Notebook on a minibinder for a chagasin-domain protein

The target was a proteinase inhibitor I42 chagasin domain-containing protein from Pseudomonadota; chagasin-type proteins are known as inhibitors of cysteine proteases. The chain used may be one domain of a longer protein. The binder was a 93-residue minibinder.

Target sequence: MDSPSLSIRSTASKRELVFSQRQDERFHVELKGFEVSASTDVWAYTDAAGLNNLFQELGSLDKPWQGDRSWGAIEGDFSLSATCTSLGSVTFRVKIRGAQGAPEEWEVSAGLVIEFGQLEQIARSSNAFFCT

Starting binder sequence: GPHRFKARVFYKDGGLNKNIEAEGDIVNVRDLPGAWEVDVQVTVPSDLTFFVIQLFDLDNDGLLVARVPVRIEADSSGKAYQTEIVRVRVEKQ

Backbone model:
């Protein structure tokens, strides 16, 4: 039986953002499926509820919003920023970093597009992933 | 000379609601059997109660060798910032 996961799939490409292996204040994050792939293990420390709180906030909105709504792990190895057009096209800007401080340090930044109407289901899936 | 380290300090600034990265100061390095003890001086906002230190071994390709969550008491003296010294033990490879 596969471990619980939270997956967000692009409506514009095969790009997929997957969270898995949640334990306490930690989880694994992977971006895959279209042109680039990256993953890291995230330790959120005292802000362990922060990502789920972001998804709950986004899922509670009744119309497209202005500006960024975001969360980032305290050490900067993963962040997610959400913007929305007036027509309800949502872009998640995903940033993942690895090997921080070493010569082979790397960073991937990519957009992942979904529709505003998907945010309620994403919030439900996020709550199921982070709260179980 | 002594073994070289670099420290990065991470915290959430509650007033700005943003994650902050700063440098810590390496103020002492003790060479012990099987380990180093590294004293990192950290300056953070006085109301802060939690931060993370990443310690890098500059004599080993800048490898990250410690991630240290630190809890402290907020400083009520009226100063904007507080200074802590955190001792980090690093096992020799």
């Amino acid at each position: 039986m596969d471990s619980p996961s939270l997956s967000i799939r692009s409506t514009a490409s095969k790009r997929e953002l997957v969270f898995s292996q949640r334990q306490d204040e930690r989880f694994h994050v992977e971006l895959k499926g279209f042109e680039v792939s990256a993953s890291t293990d995230v330790w959120a420390y005292t802000d362990a509820a922060g990502l789920n709180n972001l998804f709950q906030e986004l899922g509670s909105l009744d119309k497209p919003w202005q500006g960024d709504r975001s969360w980032g792990a305290i050490e900067g190895d993963f962040s997610l920023s959400a913007t929305c057009t007036s027509l309800g096209s949502v872009t998640f800007r995903v940033k993942i970093r690895g090997a921080q401080g070493a010569p082979e340090e790397w960073e991937v930044s990519a957009g992942l597009v979904i529709e505003f109407g998907q945010l309620e289901q994403i919030a439900r899936s996020s709550n199921a992933f982070f709260c179980t | 000379g002594p073994h070289r380290f670099k420290a990065r300090v991470f915290y959430k600034d509650g007033g700005l609601n943003k994650n902050i990265e700063a440098e810590g100061d390496i103020v002492n390095v003790r060479d012990l059997p099987g380990a180093w003890e590294v004293d990192v001086q950290v300056t953070v906002p006085s109301d802060l109660t939690f931060f993370v230190i990443q310690l890098f071994d500059l004599d080993n390709d800048g490898l990250l060798v410690a991630r240290v969550p630190v809890r402290i008491e907020a400083d009520s003296s009226g100063k904007a910032y507080q200074t802590e010294i955190v001792r980090v033990r690093v096992e020799k490879q």

The site on the target combined strand residues Arg26, Trp43, Gly72 and Arg97 with loop residues Tyr45, Thr46, Ala73, Ile74, Glu75, Ala99, Gln100, Gly101, Ala102 and Pro103. It therefore offered aromatic and greasy surface, exposed backbone, an acid at Glu75 and positive charge at Arg26 and Arg97. Every structure and every verdict on binding here was computed; nothing was measured at the bench.

In the starting model, the binder's Phe50, Val52, Arg67 and Pro69 covered the Trp43, Tyr45 and Ile74 side of the site, with Arg67 also forming a salt bridge to Glu75. Binder Phe10 lay on Ile74 and Glu75, Gln54 bonded to Glu75, and Phe56 sat against Gln100 and Gly101. Asn19 reached the backbone of Gly72 and Ala73, Lys12 paired with target Asp47, and Arg8 stood near the like-charged Arg97. This was the first working design.

The first design carried F50S and V52W, both on binder strand 5. It is this pair whose consequences are reported here: predicted binding worsened greatly, and the working design stayed. Phe50 had packed against the target's Tyr45, Thr46 and Ile74, and Val52 against Tyr45 and Glu75. The new model was too uncertain to read contacts for Ser50 or Trp52. Serine probably offered too little nonpolar surface to replace phenylalanine, though the pair cannot be split.

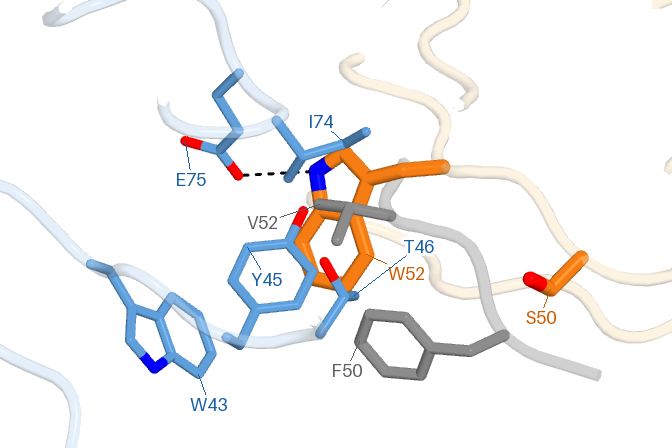
Close-up of F50S and V52W, with the old side chains in gray, the new ones in orange and target residues Trp43, Tyr45, Thr46, Ile74 and Glu75 in blue. The close-ups each come from a single predicted structure, whose polar contacts are dashed; the description keeps to bonds found in a majority of the models.

The next design made one mutation on strand 6, P69N. With the binder carrying P69N, the complex was predicted to be far less stable, so it was not kept. Pro69 had rested on the target's Trp43 and Tyr45. No reliable placement emerged for Asn69; a polar amide was probably a poor substitute for a nonpolar ring beside two aromatics.

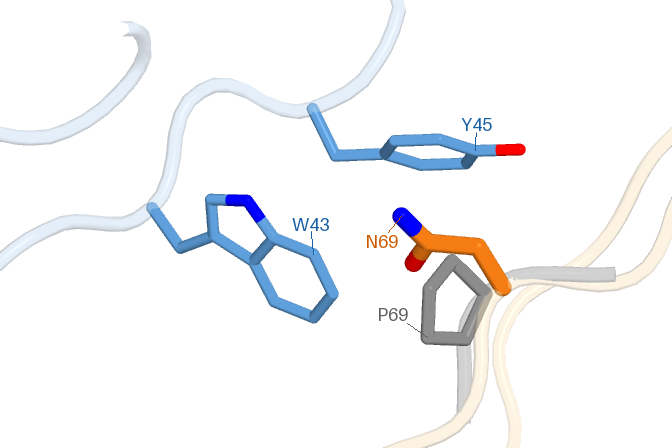
Close-up of P69N with target residues Trp43 and Tyr45.

Another design combined L48V, in a binder loop, with F56Y on strand 5. Outcome of L48V with F56Y: a predicted stabilization of the complex, and the pair entered the working design. Residue 48 had no steady target contact before or after. Tyr56 kept the packing of Phe56 on the target's Gln100 and Gly101 and added a hydrogen bond to the backbone of Gln100. Binder Asn19 also came to pack on Ile74. The tyrosine hydroxyl is the likelier source of the gain, but the mutations were not tested apart.

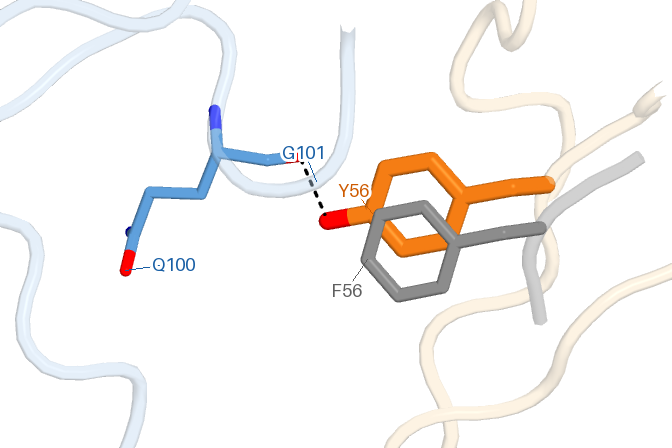
Close-up of F56Y with target residues Gln100 and Gly101.

Strand 5 was changed again with F50K and V52F. It is this pair whose consequences are reported here: binding was predicted to be much worse, and the working design was unchanged. Lys50 still touched the target's Tyr45 and Thr46 but lost Ile74. Phe52 gained Trp43 and Ile74 while keeping Tyr45 and Glu75, and the backbone of binder Val70 picked up a hydrogen bond to Tyr45. More contacts did not mean a better prediction; perhaps a charged lysine suited this greasy patch poorly, although the two changes remain tangled.

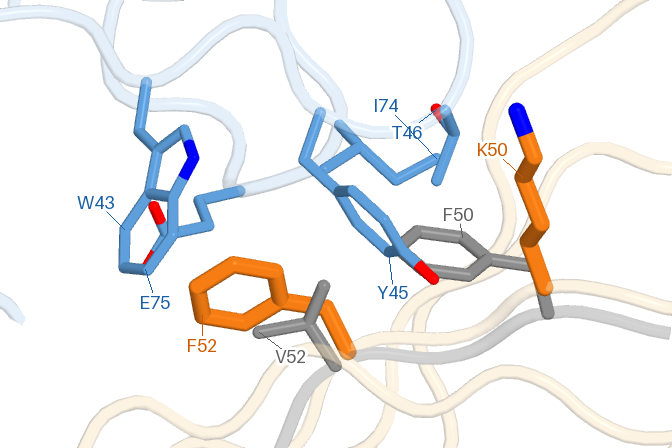
Close-up of F50K and V52F with target residues Trp43, Tyr45, Thr46, Ile74 and Glu75.

A single mutation on strand 6 followed, R71K. Assuming the binder acquired R71K, the complex was expected to be about as stable as before, and the mutation was not carried forward. Arg71 had only grazed the target's Thr46, and Lys71 made no steady contact. With positive charge retained and so little contact to lose, a small effect is unsurprising.

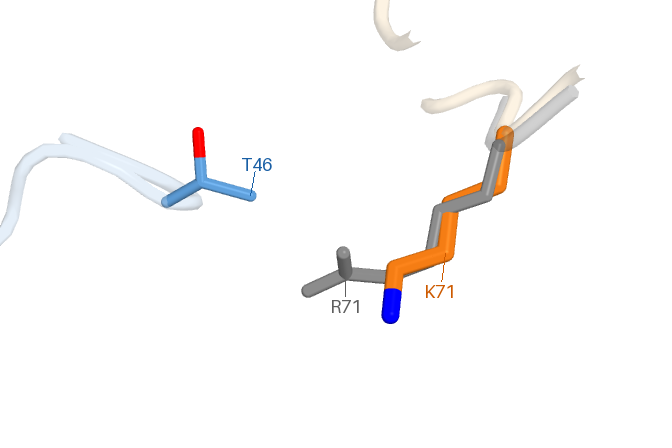
Close-up of R71K with target residue Thr46.

R67M and P69D were then made together on strand 6. Outcome of R67M with P69D: a large predicted destabilization of the complex, so both were dropped. Arg67 had packed on the target's Trp43, hydrogen-bonded to Tyr45 and formed a salt bridge with Glu75, despite lying near Arg26. Pro69 had covered Trp43 and Tyr45. Neither new side chain could be placed with confidence. Methionine cannot replace arginine's charge pairing with Glu75, but Asp69 may have contributed to the loss.

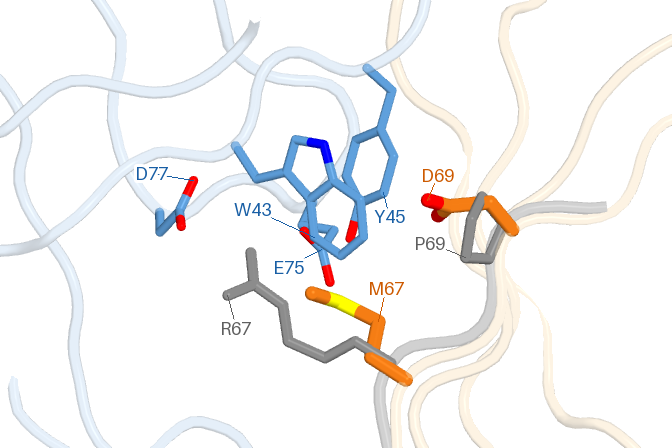
Close-up of R67M and P69D, with the variant laid onto the earlier design's pose and target residues Trp43, Tyr45, Glu75 and Asp77.

The following design changed strand 5 at one position, Q54W. It is Q54W whose consequences are reported here: predicted binding improved, and Trp54 joined the working design. Gln54 had hydrogen-bonded to and packed on the target's Glu75. Trp54 kept both interactions and also covered Gln100, so its larger aromatic surface probably helped. Elsewhere, binder Lys12 gained a hydrogen bond to the backbone of Gly72 and packing on Ile74, while Asn19 lost its bonds to the backbone of Gly72 and Ala73.

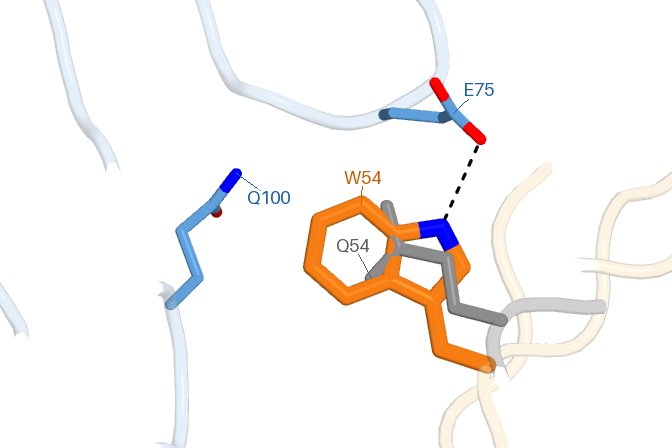
Close-up of Q54W with target residues Glu75 and Gln100.

On strand 1, the mutation was F10E. If the binder acquired F10E, the complex was predicted to be far less stable, and Phe10 was retained. Phe10 had packed on the target's Ile74 and Glu75. The model gave no dependable position for Glu10, but placing an acid where the neighbor is Glu75 would be expected to bring repulsion as well as a loss of nonpolar surface.

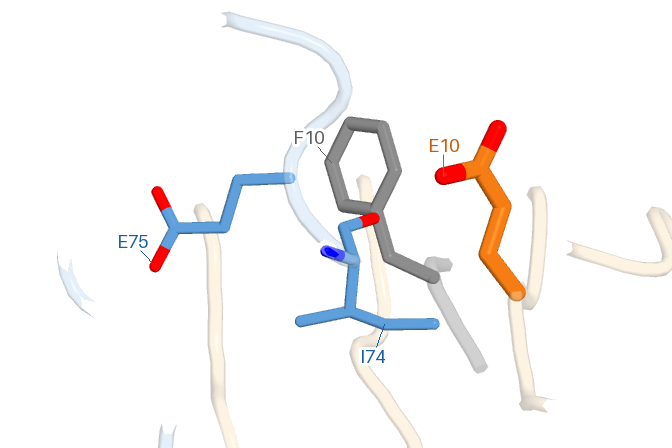
Close-up of F10E with target residues Ile74 and Glu75.

V52A and R67A were tried together, on strands 5 and 6. Outcome of V52A with R67A: the complex was predicted to be strongly destabilized, and the working design stood. Val52 had packed on the target's Tyr45 and Glu75, and Arg67 had held a salt bridge with Glu75. Neither alanine was confidently placed. Alanine is smaller than valine and lacks arginine's charge, so either loss could have mattered.

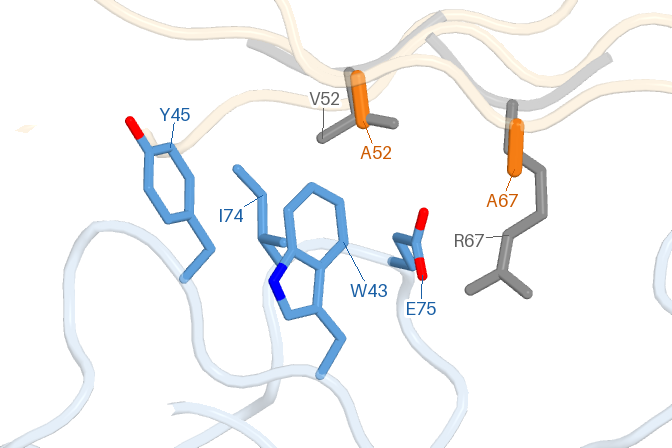
Close-up of V52A and R67A with target residues Trp43, Tyr45, Ile74 and Glu75.

The next pair was R8L on strand 1 and D61P in a loop. It is this pair whose consequences are reported here: binding was predicted to improve, and both mutations were carried forward. Arg8 had stood close to the like-charged Arg97 of the target; Leu8 packed on Gln100 instead. Residue 61 only brushed Pro103 before and after. Binder Lys6 gained a hydrogen bond to the backbone of Gly101, and Asn19 regained its bonds to the backbone of Gly72 and Ala73, while Lys12 lost its contacts with Gly72 and Ile74. Relief of charge repulsion may explain the gain, though D61P was never separated from R8L.

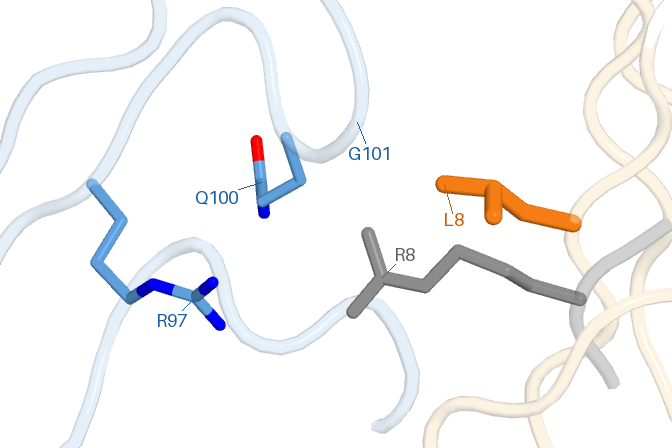
Close-up of R8L with target residues Arg97, Gln100 and Gly101.

G62A, in a loop, was paired with P69D on strand 6. With both in the binder, the complex was predicted to be much less stable, and neither was kept. Gly62 had lightly touched the target's Ala102 and Pro103; Ala62 had no steady contact. Pro69 had packed on Tyr45, whereas Asp69 lay on Trp43. Binder Arg71 gained contacts with Tyr45, but Val52 lost its packing there and Arg67 its hydrogen bond. An acid against aromatic surface is a plausible cause, not an isolated one.

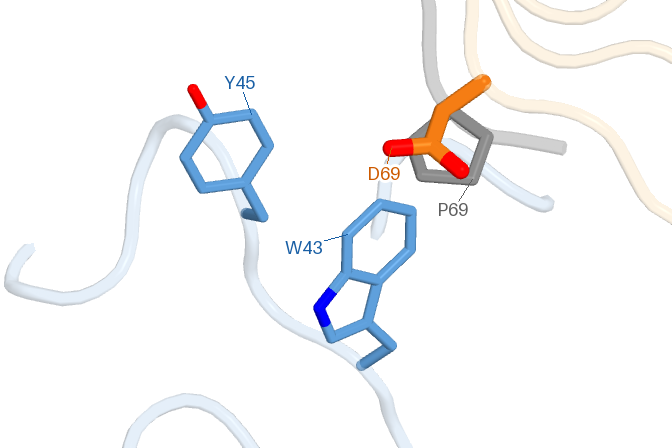
Close-up of P69D with target residues Trp43 and Tyr45.

E21D, on strand 2, came with R67Y on strand 6. Outcome of E21D with R67Y: a large predicted destabilization, leaving the working design in place. Asp21 preserved Glu21's salt bridge with the target's Arg97. Tyr67 still packed on Trp43 and hydrogen-bonded to Glu75, but the salt bridge to Glu75 and the bond to Tyr45 were gone. Asn19 also lost its backbone bonds. The missing positive charge at 67 was a likely contributor.

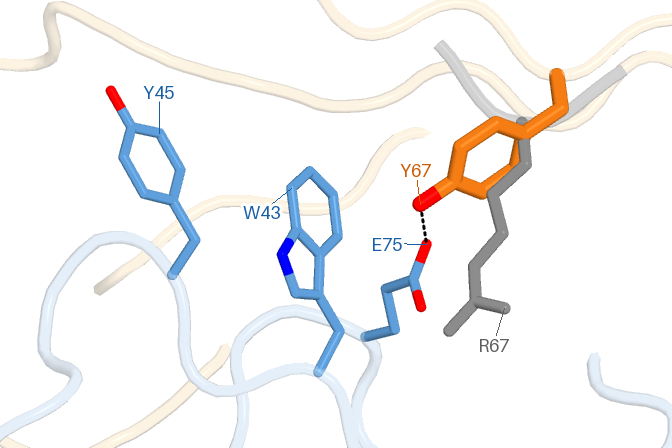
Close-up of R67Y with target residues Trp43, Tyr45 and Glu75.

R67Y was then made alone. It is R67Y whose consequences are reported here: predicted binding again worsened greatly, and Arg67 stayed. This showed that the tyrosine was damaging without E21D. Its pose was not trustworthy enough for contact-by-contact reading, but tyrosine cannot supply the positive charge that arginine set against the target's Glu75.

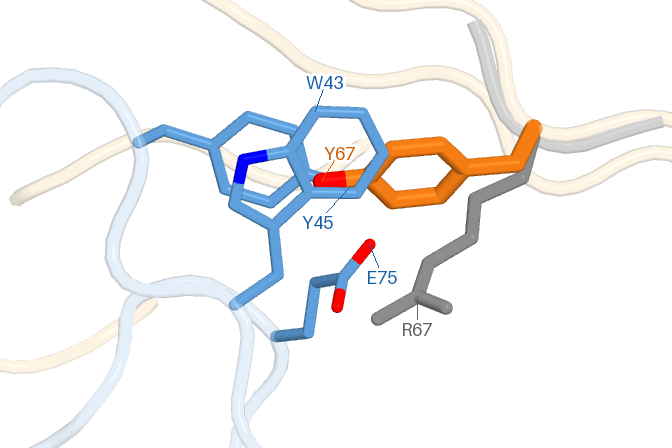
Close-up of R67Y, with the variant laid onto the earlier design's pose and target residues Trp43, Tyr45 and Glu75.

Position 69 was revisited with P69K. Assuming the binder acquired P69K, the complex was predicted to be far less stable, and Pro69 was retained. Both the old proline and the new lysine packed on the target's Tyr45, so the listed contacts do not explain the size of the loss.

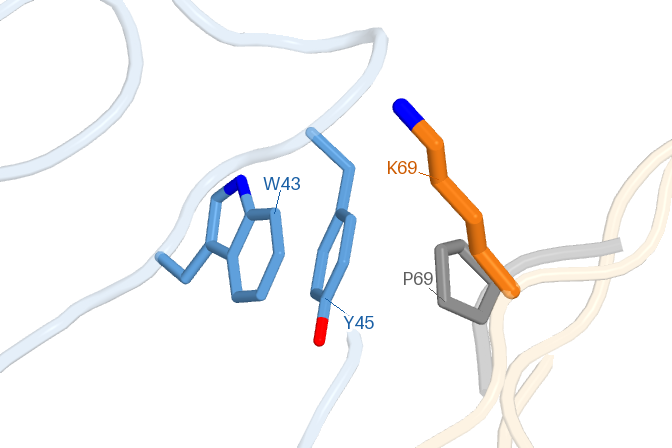
Close-up of P69K with target residues Trp43 and Tyr45.

K6T and N19T, on strands 1 and 2, were tested together. Outcome of K6T with N19T: the complex was predicted to be destabilized, plainly though not drastically, and neither was adopted. Lys6 had bonded to the backbone of the target's Gly101; Thr6 made no steady contact, perhaps because it is shorter. Asn19 had bonded to the backbone of Gly72 and Ala73, while Thr19 bonded to that of Ala73 and Ile74 and packed on Ile74 and Gly76. The shares of the two mutations are unknown.

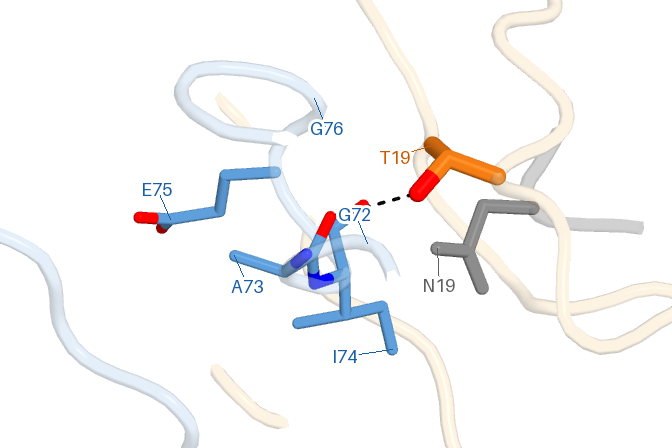
Close-up of N19T with target residues Gly72, Ala73, Ile74, Glu75 and Gly76.

K12R on strand 1 was combined with V52I on strand 5. It is this pair whose consequences are reported here: predicted binding held about level, and the working design was not changed. Residue 12 brushed the target's Ile74 either way. Ile52 kept Val52's packing on Tyr45 and Glu75 and added Ile74. Both swaps were conservative, retaining charge at 12 and a branched nonpolar side chain at 52.

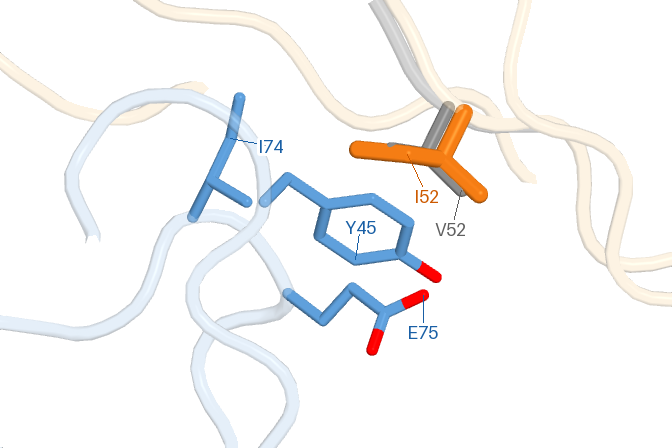
Close-up of V52I with target residues Tyr45, Ile74 and Glu75.

F10K and K12Y changed strand 1 together. With both in place, the complex was predicted to be far less stable, and the working design remained. Phe10 had packed on the target's Ile74 and Glu75. Lys10 kept Glu75 and formed hydrogen bonds to its backbone and to Gln100, but lost Ile74. Tyr12 still only grazed Ile74, and binder Arg67 lost its bond to Tyr45. The new polar contacts apparently did not repay the lost aromatic packing, though K12Y may have played a part.

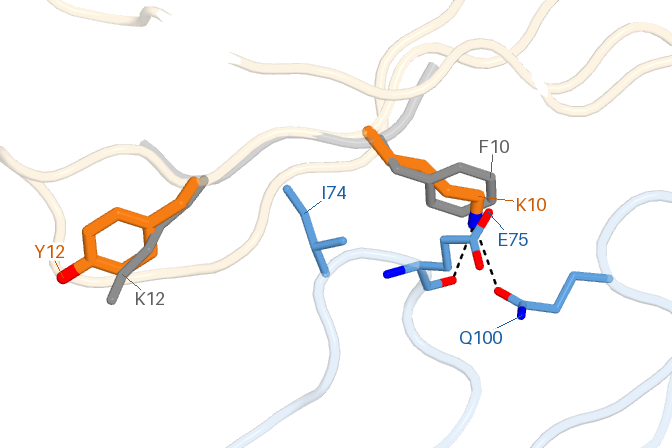
Close-up of F10K and K12Y with target residues Ile74, Glu75 and Gln100.

The best design overall was therefore the one carrying R8L, L48V, Q54W, F56Y and D61P, predicted to bind far better than the starting binder, with a confidently modelled interface.

Best binder sequence: GPHRFKALVFYKDGGLNKNIEAEGDIVNVRDLPGAWEVDVQVTVPSDVTFFVIWLYDLDNPGLLVARVPVRIEADSSGKAYQTEIVRVRVEKQ

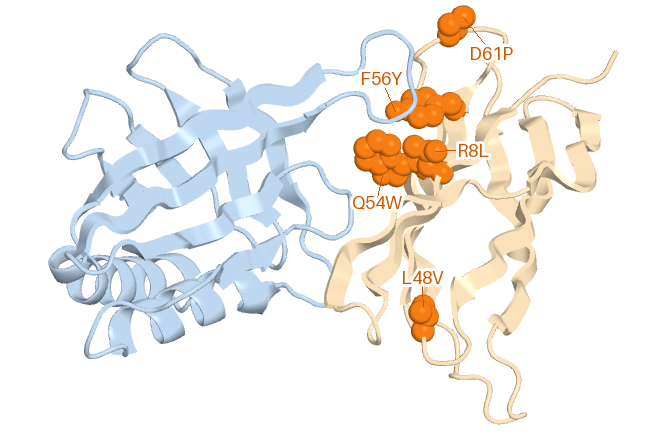
The whole final complex, with the target in pale blue, the binder in pale orange and the side chains that differ from the start as orange spheres.

The predictions favor a binder that sets nonpolar and aromatic side chains against Tyr45, Ile74 and the neighboring loops, with a few well-placed polar groups. Phe10 should stay aromatic: glutamate failed alone, and lysine failed alongside K12Y. Phe50 also looks important, though serine and lysine were tried there only in pairs. At 52, valine or isoleucine looks suitable; alanine, phenylalanine and tryptophan appeared only in losing pairs. Pro69 is best kept, since asparagine and lysine each failed alone, but no other nonpolar residue was tried. Arg67 is favored for its pairing with the target's Glu75: tyrosine failed alone, and methionine and alanine failed in company.

Toward Gln100, Trp54 is the clearest gain, having been tested alone. Tyr56 and Leu8 are favored with more caution, because each arrived with a partner. Asn19 and Lys6 are worth keeping for their bonds to the target's backbone, though which matters more is open. Glu21 pairs with Arg97, but its own importance was not isolated. What to avoid is an acid facing Glu75, unneeded positive charge near Arg97, and polar replacements at Pro69. Extra contacts alone are no guarantee of a better prediction.